Scientist: How does a nanobody grip a helical surface where exposed leucines lie among charged side chains? It has to cover the greasy part without leaving those charges short of partners. The target is 50S ribosomal protein L30e from Candidatus Sysuiplasma superficiale.

Target sequence: MSMDIEGAIKLAVADGKVVMGERSVERCLQKKKAKAVVYASNAPAAAHYSRLRSVRTYRYSGGSVELGAACGKPFSVSVVAITDDSSAQLLGE

Starting nanobody: QVKLQESGGGLVQPGGSLRLSCASSVPIFRLFYMGWYRQAPGKQRELVAGILNSGRTAYADSVKGRFTISRDDAKNTVFLQMNSLTTEDTAVYYCNAYREISSRLVKYWGQGTQVTVSS

This is the structural model for those sequences.
Amino acid sequence: MSMDIEGAIKLAVADGKVVMGERSVERCLQKKKAKAVVYASNAPAAAHYSRLRSVRTYRYSGGSVELGAACGKPFSVSVVAITDDSSAQLLGE
Amino acid sequence: QVKLQESGGGLVQPGGSLRLSCASSVPIFRLFYMGWYRQAPGKQRELVAGILNSGRTAYADSVKGRFTISRDDAKNTVFLQMNSLTTEDTAVYYCNAYREISSRLVKYWGQGTQVTVSS
């Protein structure tokens, strides 16, 4: 994984294709609207996300502060879901 | 300002091929992302293909395996190779780009080029 994950997140945020935070991501997963999940390296639920099989998951190289910044937020974000397929493809395999 | 100019559209028979070009007024390595959208009459504009400045690509399901996006930095141009065309591919095709300015993405559009697939 390379800087492609950060770039894909920034683009998805600009296009309104991201939900942020554990509750929002869980809701998105329950509704089967998540196309990919990206979690911070220090996410409290990292083990849970790494074991998901219903959706592709990606470990972000930075912590929640860095993931929040990639989302354009001044606060920590431990996990995001990407909600459209073409945006999710930019994350890579 | 980034200016984008599409070319290569036209009339083609089903099963045929076209290659679209999108020339940029600025070096494309400075553009965060370039992509192709299309809009058919009475339909919403949809993403067809996109490419990050790193080279990572994405495609709509309807075009996977038939269309290929590529970039040529020396020509400041992004291409869309369209093979095995069907009448459902008939649309105006728009090039777009994002440029990152002060940590924000600014979007730019071309004027569009018509692709018509008809027997």
């Amino acid at each position: 994984m390379s800087m492609d994950i950060e770039g894909a997140i920034k683009l998805a945020v600009a296009d309104g294709k991201v939900v942020m935070g554990e509750r929002s991501v869980e809701r998105c997963l329950q509704k089967k609207k998540a196309k990919a999940v990206v979690y911070a390296s220090n996410a409290p639920a990292a083990a849970h996300y790494s074991r998901l099989r219903s959706v592709r998951t990606y470990r972000y190289s930075g912590g929640s502060v860095e993931l929040g910044a990639a989302c354009g937020k001044p606060f920590s974000v431990s996990v995001v879901a990407i909600t459209d397929d073409s945006s999710a493809q930019l994350l890579g395999e | 300002q980034v200016k984008l100019q599409e070319s290569g559209g036209g009339l083609v028979q089903p099963g045929g091929s076209l290659r679209l070009s999108c020339a940029s007024s600025v070096p494309i390595f400075r553009l965060f992302y370039m992509g192709w959208y299309r809009q058919a009459p009475g339909k919403q504009r949809e993403l067809v293909a996109g490419i990050l400045n790193s080279g990572r690509t994405a495609y709509a399901d309807s075009v996977k395996g038939r269309f290929t996006i590529s970039r040529d930095d020396a020509k400041n141009t992004v291409f869309l190779q369209m093979n095995s065309l069907t009448t459902e591919d008939t649309a105006v095709y728009y090039c777009n780009a994002y440029r990152e300015i002060s940590s924000r993405l600014v979007k730019y559009w071309g004027q569009g080029t018509q692709v018509t697939v008809s027997s």

Colleague: The structures and binding effects here are all predictions, and they may be mistaken. Numbering runs sequentially along each chain, with no antibody scheme. The target offers L11 and L90, flanked by D4, K10, D15 and D85. Each round mutates the parent, the best design so far.

Scientist: Take R56T, in the binder's CDR2. R56 forms a salt bridge with target D4 and lies against L90 and G92.

Colleague: It ranks better and becomes the parent. T56 only grazes the target's N-terminus, but the pose shifts: binder F32 reaches L11, and framework L47 meets S86 and Q89. Shedding the long arginine may allow a seating worth more than its salt bridge.

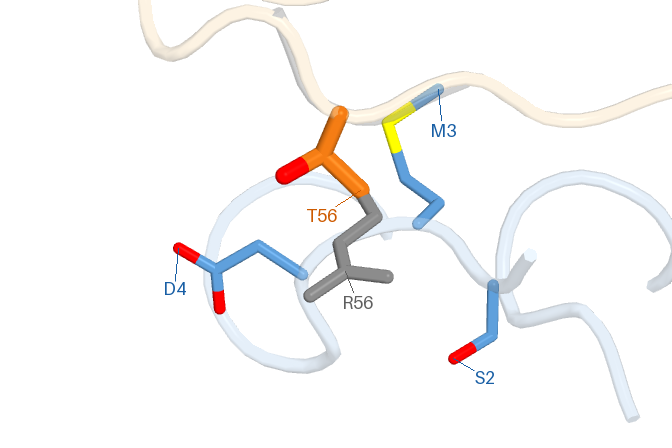
R56T near target S2, M3 and D4, with the old binder laid onto the new pose; old side chains are gray, new ones orange and target residues blue. Each close-up shows one of several predicted models, with close polar atoms joined by dashes; only those that persist from model to model count as bonds in the text.

Scientist: What about T56I with A58H? T56 hardly reaches the target, while A58 rests on its L90.

Colleague: The pair ranks far worse. I56 touches D4 and H58 touches M3 and L90, but binder L47 loses S86 and F32 loses G7. The added bulk may disturb the seating, though either mutation could be responsible.

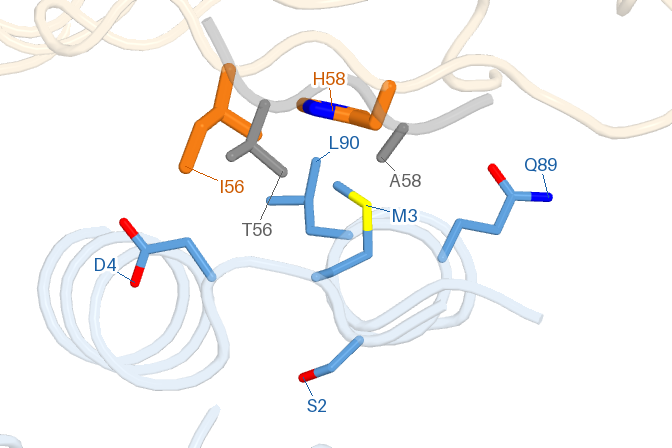
A58H and T56I near target M3, D4, Q89 and L90.

Scientist: And A58T alone, changing that same contact with target L90?

Colleague: It underperforms in silico. The binder moves, putting T58 against L11, while F32 loses L11 and L47 loses its hydrogen bond to S86. In this pose, the new hydroxyl seems to find no partner.

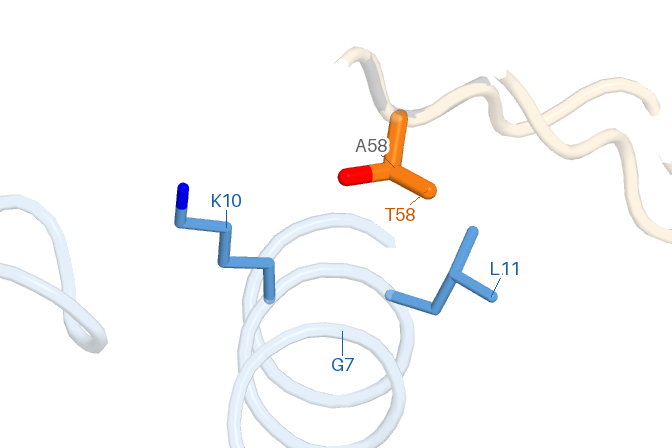
A58T near target G7, K10 and L11, with the old binder laid onto the new pose.

Scientist: In CDR3, Y98 leans on target L11 and hydrogen-bonds to D15. What does Y98R do?

Colleague: By the model, it is far less likely to bind. No reliable pose emerges, so there are no contacts to explain why. Arginine could in principle pair with aspartate, but opposite charges evidently aren't enough in this parent.

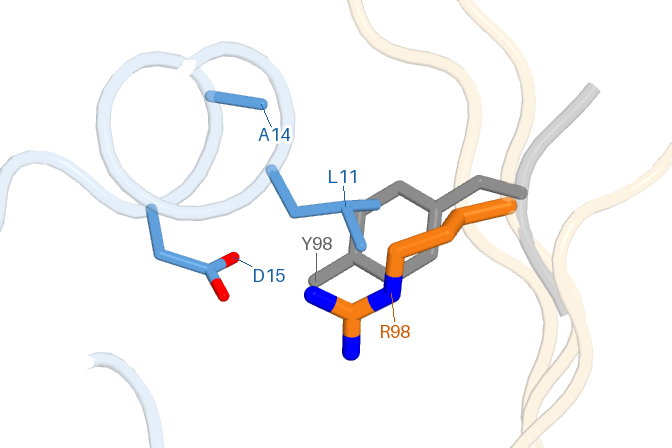
Y98R beside target L11, A14 and D15, with the variant laid onto the earlier design's pose.

Scientist: Suppose L52R comes with I101V. Binder L52 touches target D4, and I101 has no lasting contact.

Colleague: That is predicted to destabilize the complex greatly. R52 makes a salt bridge and a backbone hydrogen bond with D4, and V101 stays clear. But the pose changes, and binder L47 loses its hold on S86, Q89 and L90. The new bridge may come at the expense of that packing.

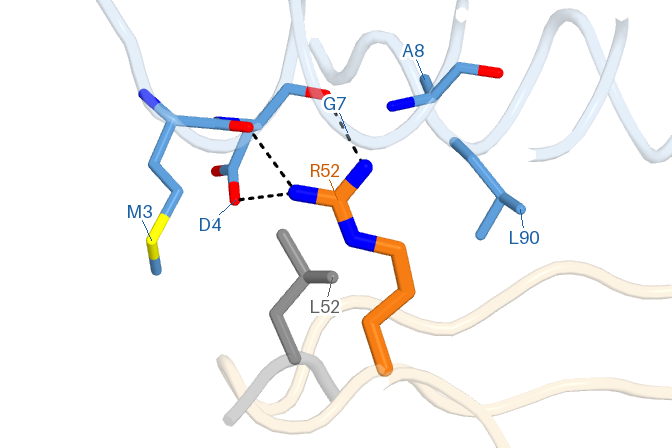
L52R among target M3, D4, G7, A8 and L90.

Scientist: How about F32L, Y98V and L105F? F32 covers target G7 and L11, Y98 contacts L11 and D15, and L105 spans K10, L11 and A14.

Colleague: Together they rank worse. In a shifted pose, L32 skims the helix, V98 keeps L11 but cannot hydrogen-bond to D15, and F105 misses L11. Thinner coverage of L11 and the lost polar bond are plausible costs, though the three mutations can't be separated.

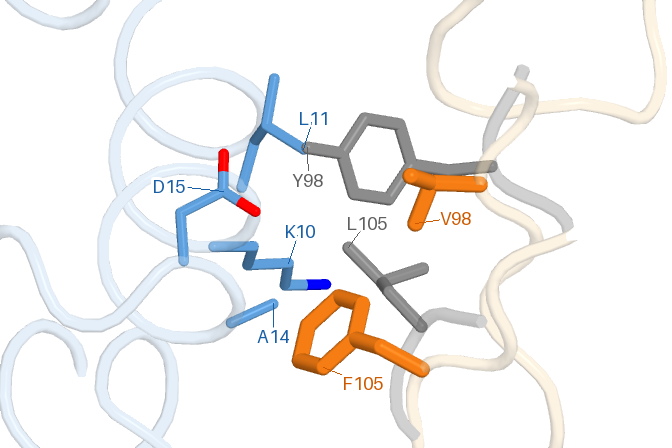
L105F and Y98V against target K10, L11, A14 and D15.

Scientist: Now F32L, A58T and R99E. F32 sits on target G7 and L11, A58 on L90, and R99 makes no persistent contact.

Colleague: This combination outperforms the parent in silico and replaces it. The binder resettles, and T58 hydrogen-bonds to Q89 and the backbone of S86 while packing on Q89 and L90. Binder L52 and T56 join it on L90, and L47 lets go of S86 and Q89. L32 only brushes G7, and E99 stays off the target. Since A58T alone lost ground, its companions probably permit a pose that satisfies the hydroxyl.

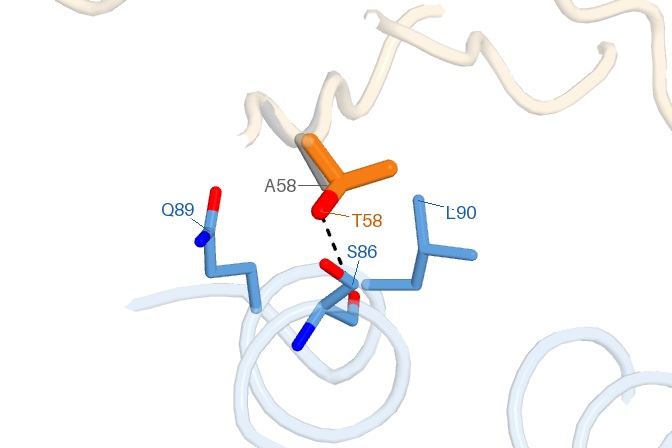
A58T beside target S86, Q89 and L90, with the old binder laid onto the new pose.

Scientist: Then T58M, replacing the threonine that bonds to target S86 and Q89?

Colleague: It is less likely to bind, by the model. M58 lies against S86, Q89 and L90 but makes neither hydrogen bond, and binder Y33 and L105 each lose a leucine contact. Nonpolar bulk appears a poor substitute for the hydroxyl.

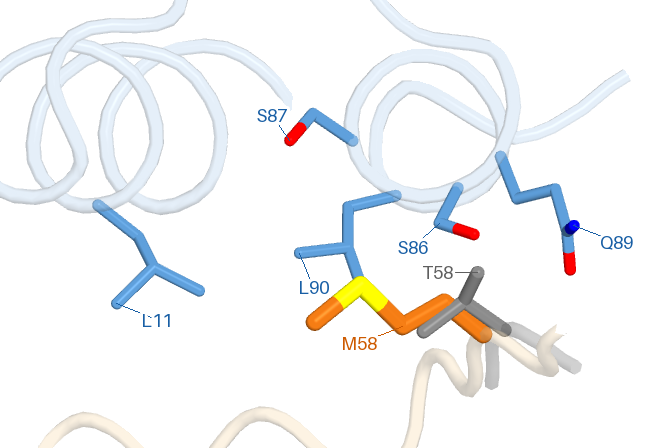
T58M near target L11, S86, Q89 and L90.

Scientist: What of T56H with Y59H? T56 now hydrogen-bonds to target D4 and touches L90, while Y59 makes a backbone hydrogen bond to Q89.

Colleague: The double mutant ranks worse. H59 keeps the backbone bond, and H56 keeps D4 while adding G92 and a bond to the L90 backbone. Those contacts don't explain the decline.

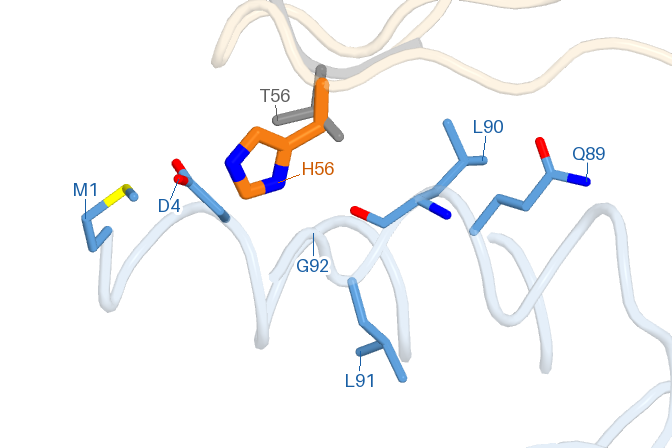
T56H near target D4, Q89, L90 and G92.

Scientist: In CDR1, Y33 touches both target leucines, L11 and L90. How does Y33F fare?

Colleague: It ranks about level, so the parent stays. F33 retains both leucines, although binder Y98 slips off A14. The ring apparently does the work, with little help from the hydroxyl.

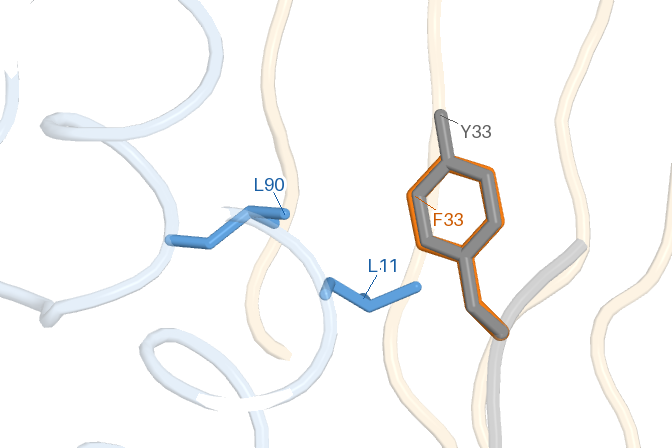
Y33F against target L11 and L90.

Scientist: Consider L52Y with Y98L. L52 packs against target A8 and L90; Y98 contacts L11, A14 and D15.

Colleague: They underperform badly in silico. Y52 lies on D4 and G7 and bonds to the L90 backbone, while L98 touches K10 and L11 but not D15. The pose shifts and T58 loses both hydrogen bonds. The larger ring may displace CDR2, though losing D15 could matter too.

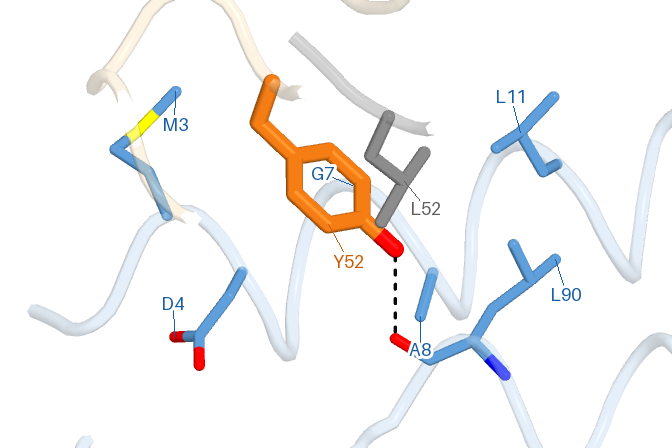
L52Y among target D4, G7, A8, L11 and L90.

Scientist: And L32F, Y33R and Y98T? L32 just skims target G7, Y33 bridges the leucines, and Y98 holds L11, A14 and D15.

Colleague: The model makes this variant far less likely to bind, and gives no dependable pose. Putting a charge between two leucines is a reasonable suspect, as is shortening residue 98, but neither is isolated.

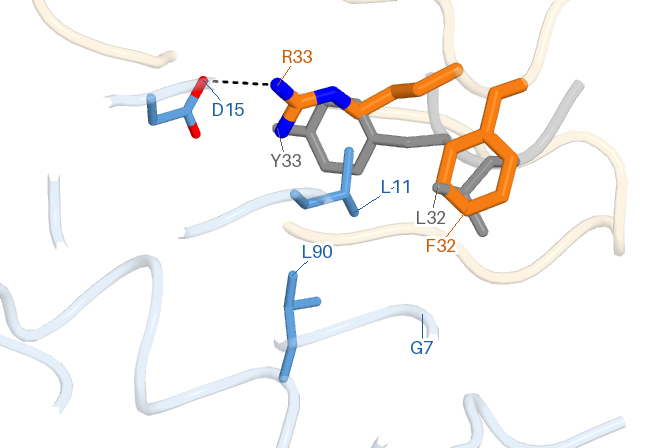
Y33R and L32F near target G7, L11, D15 and L90.

Scientist: What if L32F and T58A restore two starting residues? L32 has its faint contact with target G7, and T58 its bonds to S86 and Q89.

Colleague: The reversal is predicted to destabilize the complex. F32 covers G7, K10 and L11, but A58 keeps only L90, and binder L52 and T56 leave that leucine as the pose moves. E99 is still present, so R99E alone doesn't seem to account for the earlier gain.

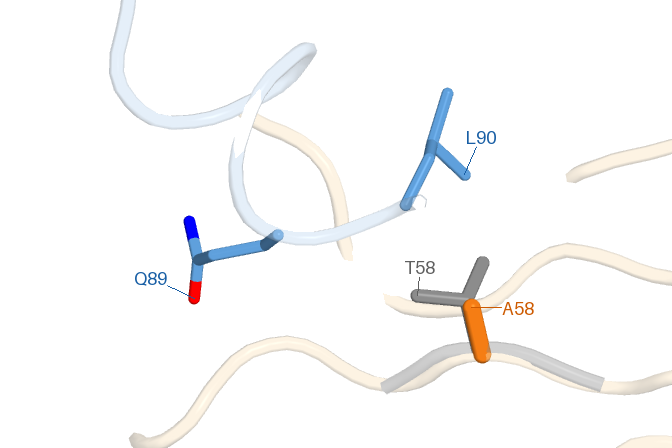
T58A near target Q89 and L90, with the old binder laid onto the new pose.

Scientist: Take L52F, T58L and Y98T. L52 touches target A8 and L90, T58 bonds to S86 and Q89, and Y98 bonds to D15.

Colleague: That set ranks far worse. The binder reorients, with F52 along the helix from D4 to L11, L58 on L90 and T98 on L11. The hydrogen bonds from binder positions 58, 59 and 98 vanish. Binder K107 picks up a salt bridge with D15, apparently too little to compensate.

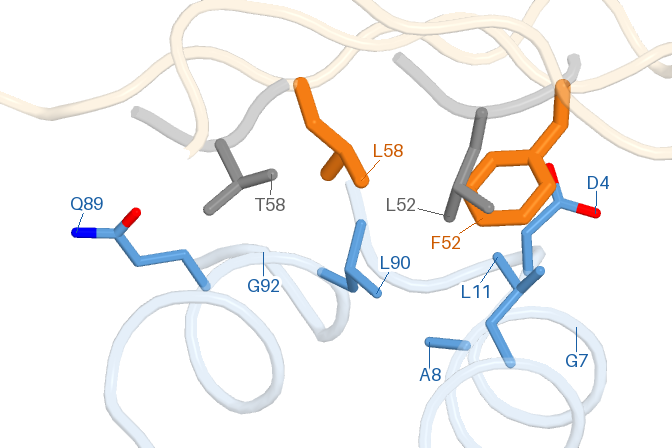
L52F and T58L near target D4, G7, A8, L11, Q89 and L90.

Scientist: L105 in CDR3 nestles against target K10, L11 and A14. What happens with L105Y?

Colleague: In silico, it underperforms by a wide margin. With no trustworthy pose, the reason is a guess: a long, rigid ring may fit this helix face less well than leucine.

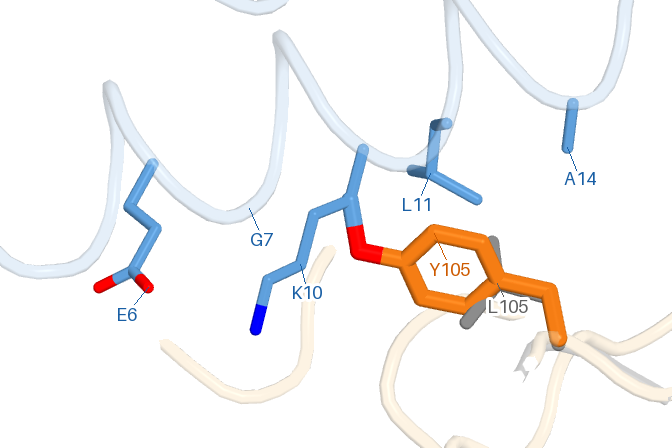
L105Y near target G7, K10, L11 and A14.

Scientist: And S54V with Y98R? S54 hydrogen-bonds to target D4, and Y98 lies on L11 and A14 while bonding to D15.

Colleague: The pair is predicted to stabilize the complex and is carried forward. V54 only grazes M3 and D4, while R98 packs against L11 and forms a salt bridge with D15. Arginine suits that spot in principle, with a hydrocarbon stem and a charged tip. Yet Y98R alone fared very poorly in an earlier parent, so it probably depends on the reseated binder or on V54. Neither mutation can take sole credit.

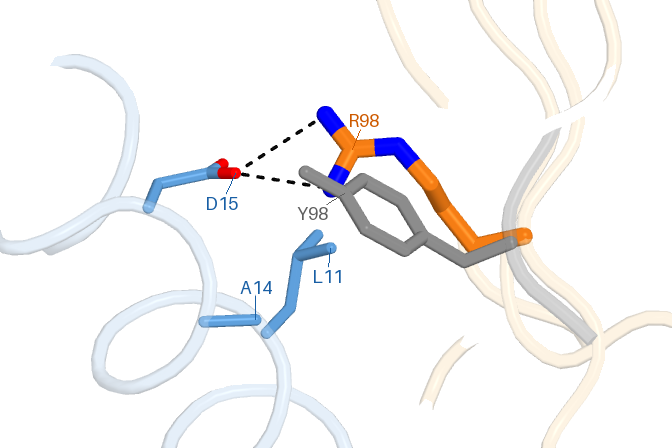
Y98R against target L11, A14 and D15.

Scientist: Which design comes out best overall?

Colleague: That last one, carrying F32L, S54V, R56T, A58T, Y98R and R99E. It ranks far better than the start, and its predicted interface is confident.

Final nanobody: QVKLQESGGGLVQPGGSLRLSCASSVPIFRLLYMGWYRQAPGKQRELVAGILNVGTTTYADSVKGRFTISRDDAKNTVFLQMNSLTTEDTAVYYCNAREEISSRLVKYWGQGTQVTVSS

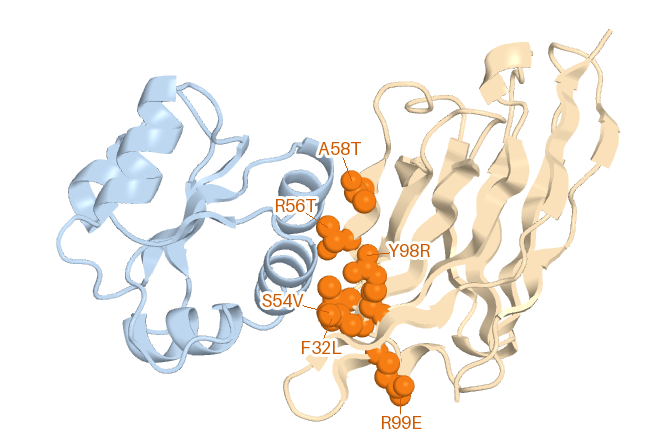
The final complex, with the target pale blue, the binder pale orange and side chains that differ from the start as orange spheres.

Scientist: So what does this target want from a binder?

Colleague: The predictions favor nonpolar cover for target L11 and L90: an aromatic ring at binder position 33, with leucines at 52 and 105. Around that core, they favor a compact threonine at 56 and a threonine at 58 bonding to target S86 and Q89, in the company of leucine at 32. Position 98 does best with a long side chain that crosses L11 and offers D15 a polar tip, tyrosine or, in a suitable setting, arginine. Binder E100 and K64 pair with target K10 and D85, and the backbone of Y59 holds Q89, though none was tested by removing that contact.

The predictions disfavor designs with larger residues at 52, 56, 58 or 105, a charge at 33, or a residue at 98 that abandons D15, although much of that evidence comes from combined mutations. They also caution against trading a well-seated pose for an extra salt bridge, or judging a mutation apart from its parent.